Student: How does a nanobody grip a surface where aromatic and aliphatic side chains lie beside acidic ones, so that covering the greasy parts risks cutting charges off from water? That is the problem at this site on endoribonuclease YbeY from Halonatronomonas betaini.

The target sequence is: MLNNLIDDERLDSNLLADLKELADNLLLDKSINDAEISITFVGNSKIKELNKTYRDKDEVTDVLSFPIDEELLGEVIISLPRALEQAKDYGHSLRREVGFLMVHGLLHILGYNHKSDADKAEMRKAEEELLEDHGFTR

The starting nanobody is: DVQLQASGGGSVQAGGSLRLSCVASQNILRFFLVGWYRQVPGSQRERVALIIVDQINYAGSVEGRFTISRDNAKNSIYLQMNNLKPEDSAVYYCRANFDENYWGQGTQVTVSS

Folding the sequences together gives this model.
Amino acid sequence: MLNNLIDDERLDSNLLADLKELADNLLLDKSINDAEISITFVGNSKIKELNKTYRDKDEVTDVLSFPIDEELLGEVIISLPRALEQAKDYGHSLRREVGFLMVHGLLHILGYNHKSDADKAEMRKAEEELLEDHGFTR
Amino acid sequence: DVQLQASGGGSVQAGGSLRLSCVASQNILRFFLVGWYRQVPGSQRERVALIIVDQINYAGSVEGRFTISRDNAKNSIYLQMNNLKPEDSAVYYCRANFDENYWGQGTQVTVSS
């Protein structure tokens, strides 16, 4: 479920447990049972490599999502250094920022998008409800 | 278009080993997902082993007995199956994804008691 490929003390066991619970609650909210999600934290050089290989963009990004199947829904890959930078820039805690990036990536795997104003509003509502309900507040 | 060619199936007694191969018609480095599923008649196709970006995922029923690997130079994905059991009998399909799902034609594995 959760994989920490970047050995960084700021992703401590308490935060990882909280992120697992948030992901589990997202699945419950969508009435998804008996499914797994893979969340992986990486560094900037790794996510840049993945972005180039799979998105044809040779640049760092904050999150990538890869849908898989109905039982292993997908993988969300998050750059911890990028998340730290964004948390600082936005005035958020790291906890809030990684929670948001994870939820954002998971909703994309589940079919949410932000192509229209209505789609953006629906996705944003789902993100904010989950984050606030589980203590990932701004 | 991507073609996947699976091979290496056969009949073996319980406790035996087999090695499945899947050859892709394109460079497998571009696939974010490669791996193996299996299906018995009347059941849904089930996940066996996947290489997903930076991770390997095994179904619990095969963990410790099966090993997935890839050889990028040969555009090939392998499944080493050890300590085979009768319940491992199925048609094994390789799968790859980079822009859409691609499936091989399958190879039959039969494990007798």

Tutor: All the structures here are predictions, and every verdict on binding comes from computation on them rather than from measurement. Numbering runs sequentially along each chain, with no antibody scheme.

The target offers helical Leu50 and Tyr54, strand residues Phe66, Pro67, Glu75 and Ile77, and a loop bearing Ile68, Asp69, Glu71 and Leu72. The binder meets them mainly through CDR1 and CDR2, with hydrogen bonds also from framework Tyr37 and CDR3 Arg95. Each change is made in the binder and compared with the parent, the best design so far.

Student: What does Phe32Ile do in CDR1?

Tutor: Predicted affinity decreases. Like the ring it replaces, isoleucine touches target Tyr54 and Phe66, and it adds a backbone hydrogen bond to Tyr54. But the binder shifts, gaining some contacts while losing others, including the bond from its Tyr37 to target Asp69. A branched side chain may seat it less well than a flat ring.

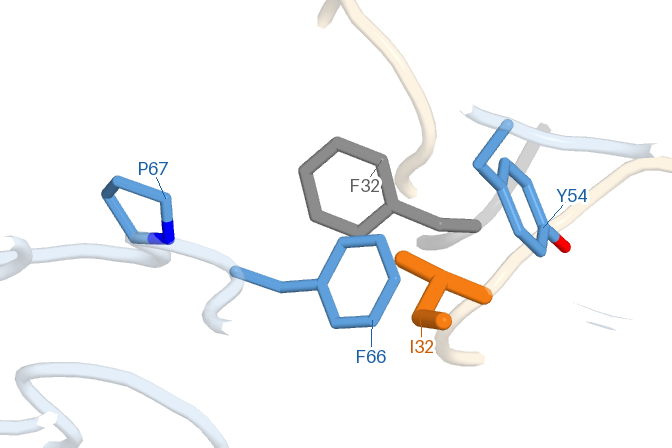
Phe32Ile beside target Tyr54, Phe66 and Pro67, with the old side chain gray, the new one orange and target residues blue. Dashes in these pictures mark polar contacts in a single prediction; some don't hold up in repeat predictions, and the text doesn't count them.

Student: And Phe32Ala/Ile52Pro?

Tutor: Predicted affinity decreases sharply, and the binder cannot be placed reliably. Alanine removes the ring lying against target Tyr54 and Phe66. Proline replaces a CDR2 residue touching target Ile68 and Glu75, and constrains the backbone. Either could be responsible.

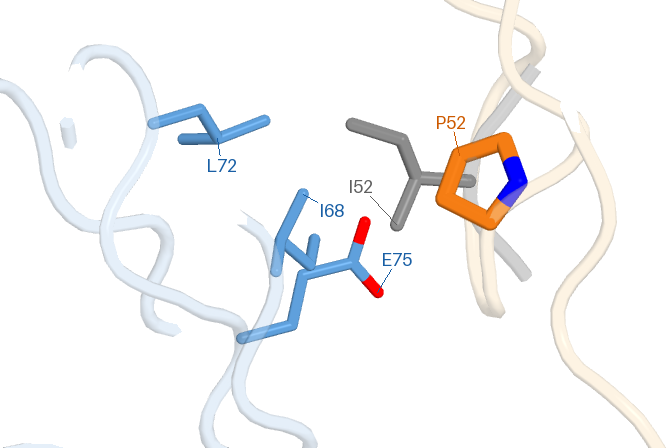
Ile52Pro with target Ile68, Leu72 and Glu75.

Student: What about Arg30Phe/Phe31His, both in CDR1?

Tutor: The pair decreases predicted affinity and leaves the binding geometry uncertain. In the parent, Arg30 only grazes target Tyr54, while Phe31 bonds to it through the backbone. Histidine has that backbone too, so these contacts offer no clear explanation.

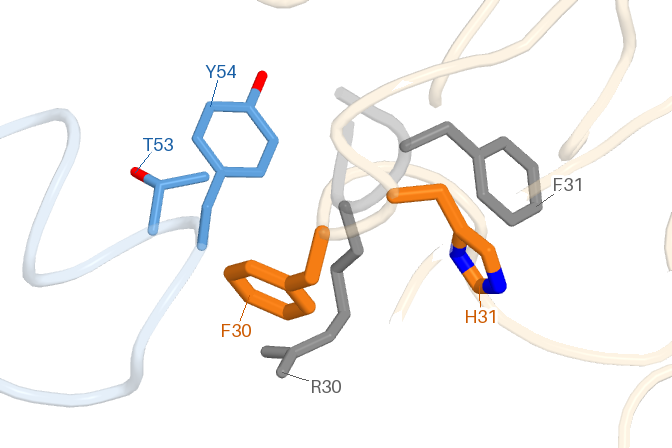
Arg30Phe/Phe31His near target Thr53 and Tyr54.

Student: How does Phe31Arg/Ile52Val fare?

Tutor: There is a large decrease in predicted affinity, with no dependable model of the complex. Arginine puts a charge in place of a ring near target Tyr54, and valine shortens the side chain reaching target Ile68 and Glu75. Their effects cannot be separated.

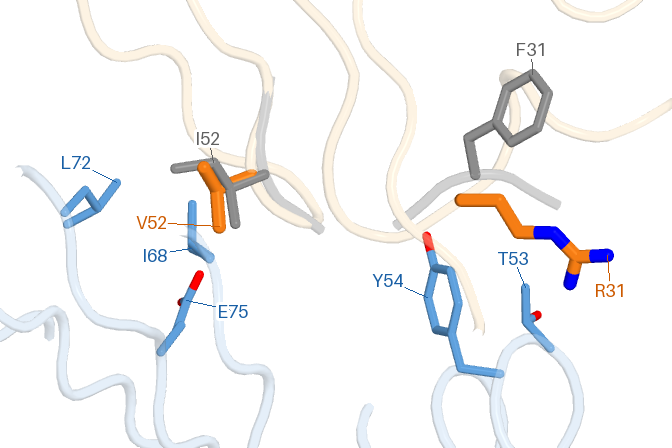
Phe31Arg/Ile52Val with target Thr53, Tyr54, Ile68, Leu72 and Glu75.

Student: Suppose the change is Phe32Leu.

Tutor: Predicted affinity decreases, and the binder's placement becomes doubtful. Leucine is hydrophobic but lacks the flat face that phenylalanine presents to target Tyr54 and Phe66. Together with isoleucine, it suggests that greasiness alone is insufficient here.

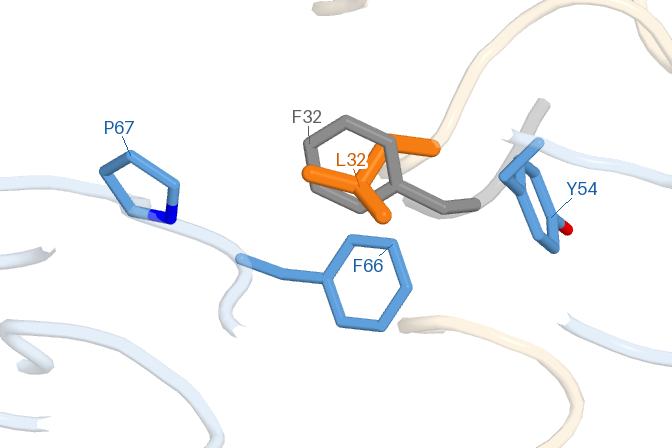
Phe32Leu beside target Tyr54, Phe66 and Pro67.

Student: What comes of Phe31Tyr/Arg95Tyr?

Tutor: This variant shows a steep decrease in predicted affinity and no trustworthy orientation. Position 31, whose backbone bonds to target Tyr54 in the parent, gains only a hydroxyl. Position 95 loses the arginine that bonds to the backbone of target Ile68. That looks more disruptive, but the pair cannot establish it.

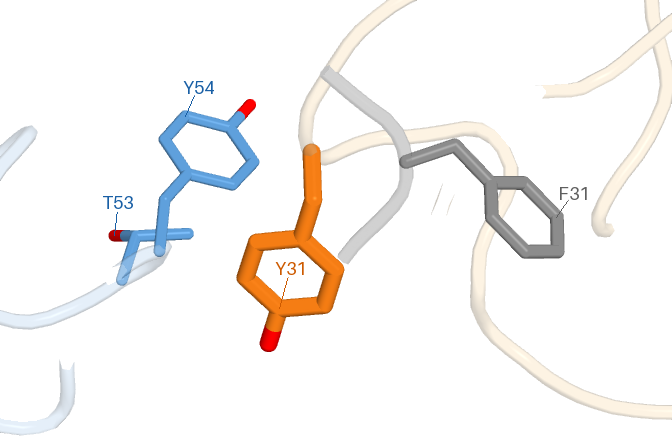
Phe31Tyr near target Thr53 and Tyr54, with the variant laid onto the parent's pose.

Student: And Arg95Ser alone?

Tutor: Predicted affinity decreases greatly, and the complex is no longer well defined. Serine can form hydrogen bonds, but is probably too short to reach the backbone of target Ile68. It also removes a positive charge near an acidic loop.

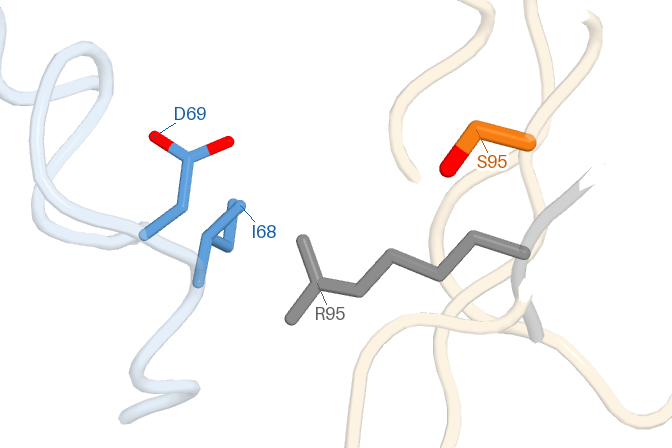
Arg95Ser with target Ile68 and Asp69.

Student: What happens with Leu33Tyr in CDR1?

Tutor: It brings a large decrease in predicted affinity. Leucine rests against target Ile68, a good match of aliphatic surfaces. The bulkier, more polar tyrosine may not fit, though the variant's geometry is too uncertain to show a clash.

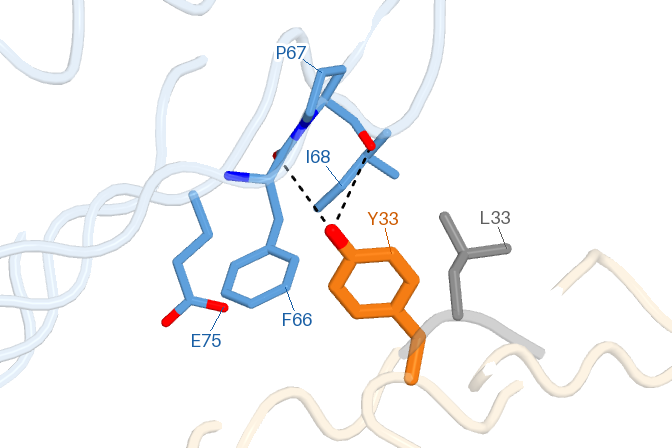
Leu33Tyr among target Phe66, Pro67, Ile68 and Glu75.

Student: How about Phe31Thr?

Tutor: Predicted affinity decreases steeply, with no convincing placement. Losing the ring need not remove a backbone bond to target Tyr54, so the contact does not explain this. Perhaps phenylalanine helps hold CDR1 in shape.

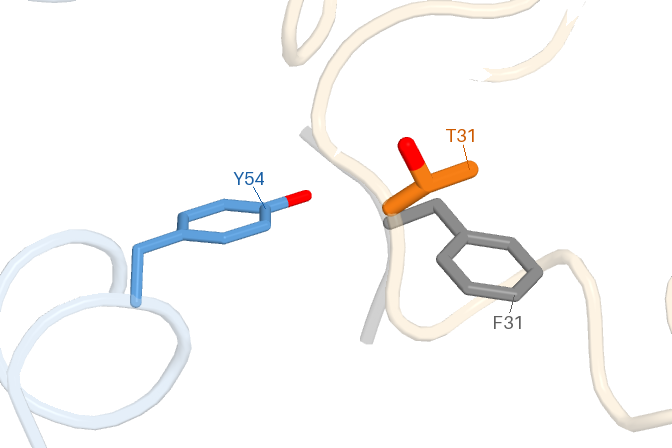
Phe31Thr near target Tyr54.

Student: What does Ile52Phe do in CDR2?

Tutor: Predicted affinity increases, and this variant becomes the parent. The ring touches target Ile68 and Glu75, as isoleucine does, and may fill the space between them more fully. The gain comes even though binder Gln55 loses hydrogen bonds to target Asn3 and Ser38, and binder Val53 loses contact with target Ile77.

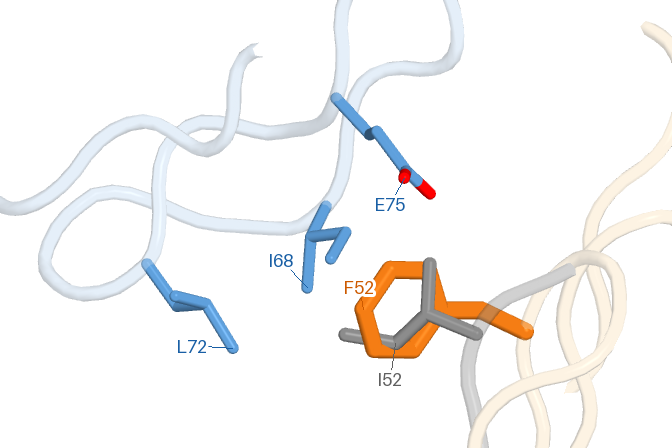
Ile52Phe with target Ile68, Leu72 and Glu75.

Student: From that parent, what about Phe31Leu/Val53Tyr?

Tutor: Together they decrease predicted affinity. Position 31 only brushes target Tyr54, before and after. In CDR2, valine touches target Leu50 and Phe66; tyrosine keeps Leu50, leaves Phe66, reaches Ile77 and Glu75, and hydrogen-bonds to Thr40 and Glu75. Those bonds may not repay the cost of displacing water, or losing Phe31 may be the problem.

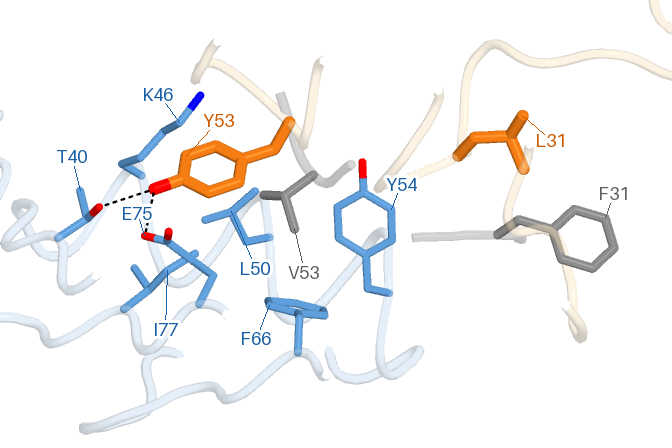
Phe31Leu/Val53Tyr with target Thr40, Lys46, Leu50, Tyr54, Phe66, Glu75 and Ile77.

Student: And Phe32Ile with Phe52 in place?

Tutor: Here the decrease in predicted affinity is large, and the binder has no reliable position. In this parent, Phe32 lies against target Tyr54, Phe66 and Pro67. The ring at 52 apparently cannot make up for losing the one at 32.

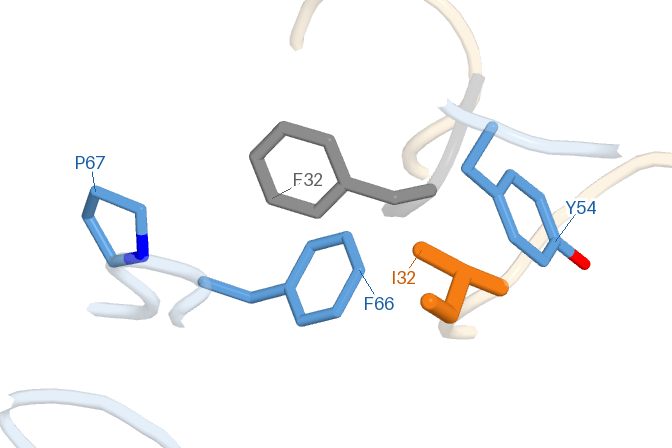
Phe32Ile beside target Tyr54, Phe66 and Pro67.

Student: What is the result of Arg95Phe?

Tutor: Predicted affinity decreases sharply, and how the chains meet is unclear. Phenylalanine supplies bulk, but its side chain cannot replace arginine's hydrogen bond to the backbone of target Ile68. Size alone seems not to serve here.

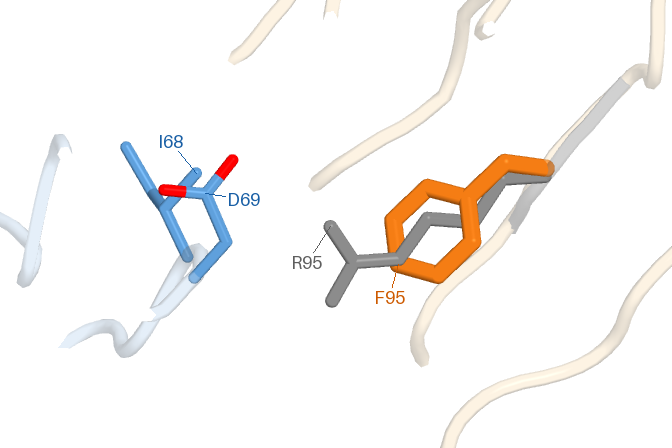
Arg95Phe near target Ile68 and Asp69, with the variant laid onto the parent's pose.

Student: What about Phe32Tyr?

Tutor: This change increases predicted affinity and is carried forward. Tyrosine preserves the ring's contacts with target Tyr54, Phe66 and Pro67 and adds a hydrogen bond to the Pro67 backbone. The likely benefit is that its hydroxyl finds a partner without sacrificing the aromatic fit.

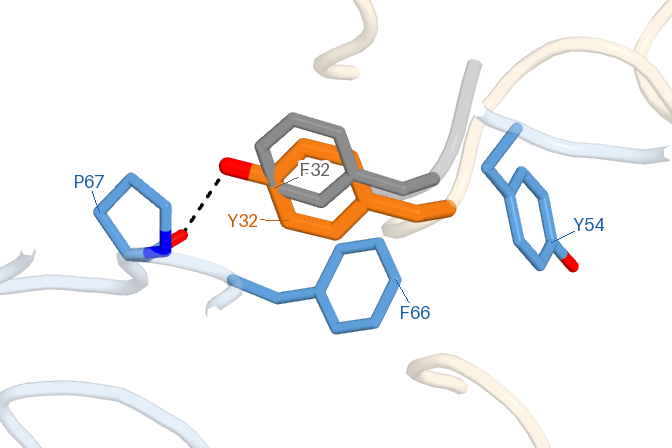
Phe32Tyr beside target Tyr54, Phe66 and Pro67.

Student: How does Asp54Ser in CDR2 compare?

Tutor: Predicted affinity is essentially unchanged, so the parent stays. Aspartate forms a salt bridge with target Lys46 but sits near the like charge of target Glu75. Serine gives up both attraction and repulsion, and hydrogen-bonds to target Thr40 and Glu75. Meanwhile binder Val53 gains a backbone bond to Glu75 and binder Gln55 loses its bond there. The exchanges appear to cancel.

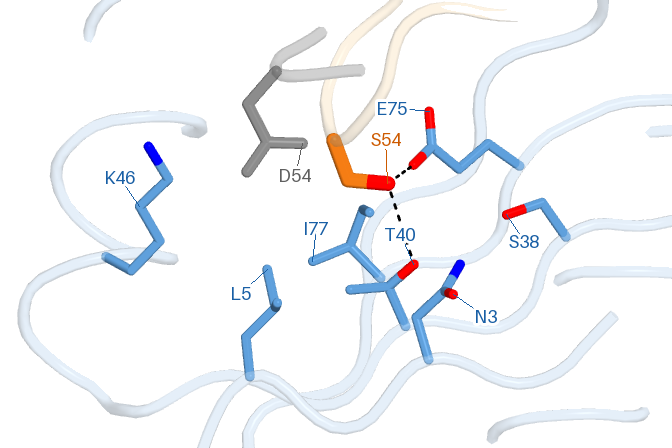
Asp54Ser with target Asn3, Leu5, Ser38, Thr40, Lys46, Glu75 and Ile77.

Student: And Val53Phe/Asn101Asp?

Tutor: Predicted affinity increases, and both changes enter the parent. Valine touches target Leu50, Phe66 and Ile77 in the preceding design, whereas phenylalanine lies against Tyr54 and Phe66. Position 101, in CDR3, makes no lasting target contact either way. Among the accompanying shifts, binder Phe52 trades target Leu72 for Phe66, binder Arg47 reaches Leu72, and binder Phe98 gains a backbone bond to target Arg55. A fuller aromatic cluster is a plausible cause, but neither change is tested alone.

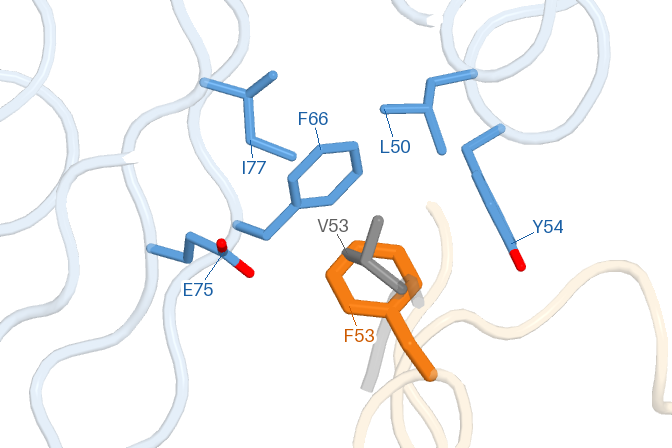
Val53Phe with target Leu50, Tyr54, Phe66, Glu75 and Ile77.

Student: What follows from Phe52Gly?

Tutor: A large decrease in predicted affinity follows. Glycine retains none of the ring's steady contacts with target Phe66, Ile68 and Glu75. Binder Phe53 picks up Glu75, but binder Phe98 loses its bond to target Arg55. The change probably leaves a gap and may loosen CDR2.

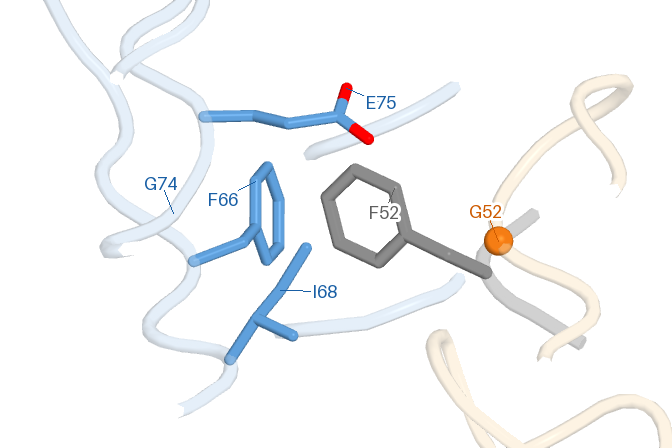
Phe52Gly with target Phe66, Ile68, Gly74 and Glu75.

Student: And Arg95Ala?

Tutor: Predicted affinity decreases. Alanine loses the hydrogen bond to the backbone of target Ile68 and makes no steady contact of its own. Binder Phe53 gains contact with target Ile77, apparently too little to compensate. As with serine and phenylalanine, a long, charged donor seems to be what is missing.

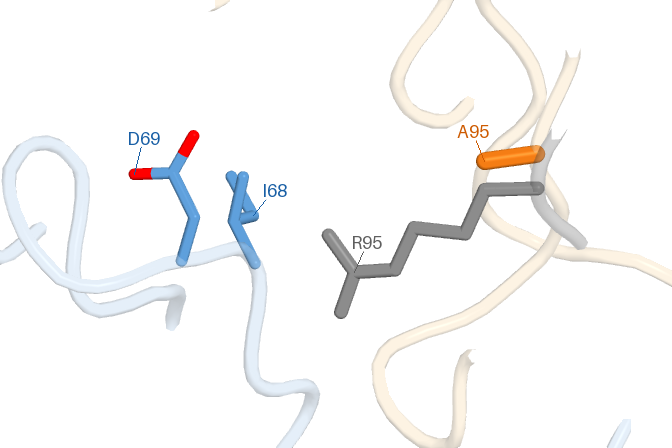
Arg95Ala with target Ile68 and Asp69.

Student: Which design comes out best overall?

Tutor: The one carrying Phe32Tyr/Ile52Phe/Val53Phe/Asn101Asp. Its predicted affinity is far above that of the starting nanobody, although the modelled interface is only moderately confident.

Its sequence is: DVQLQASGGGSVQAGGSLRLSCVASQNILRFYLVGWYRQVPGSQRERVALIFFDQINYAGSVEGRFTISRDNAKNSIYLQMNNLKPEDSAVYYCRANFDEDYWGQGTQVTVSS

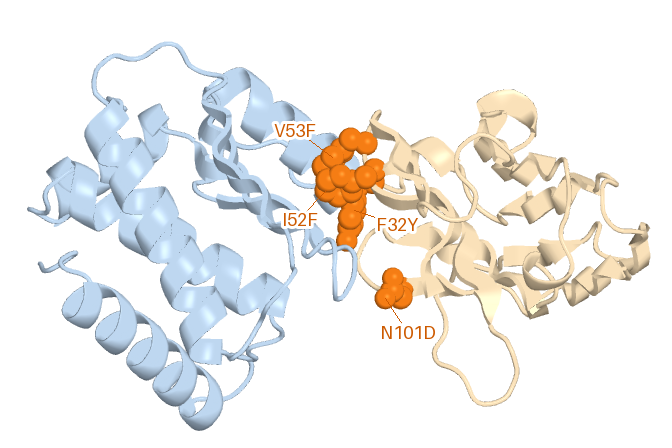
The whole final complex, with the target pale blue, the binder pale orange and side chains that differ from the start as orange spheres.

Student: So what does this target want from a binder?

Tutor: The predictions favor aromatic rings around the target's Tyr54, Phe66 and Ile68. Binder position 32 does best as tyrosine, which also bonds to the target's Pro67 backbone, and 52 as phenylalanine. Phenylalanine at 53 fits this picture, though its evidence comes from a paired change. Leucine at 33 covers target Ile68.

Around that core, they favor keeping Arg95 for its bond to the target's backbone. The best model also pairs binder Tyr37 with target Asp69, binder Arg47 with target Asp69 and Glu71, and binder Arg30 with target Asp56, although none of these is tested alone. Position 54 accepts aspartate or serine.

They disfavor nonaromatic side chains at 32, tyrosine at 33, glycine at 52 and every tested replacement of Arg95. Phe31 is also best kept, since each variant altering it loses predicted affinity despite its modest contact with the target.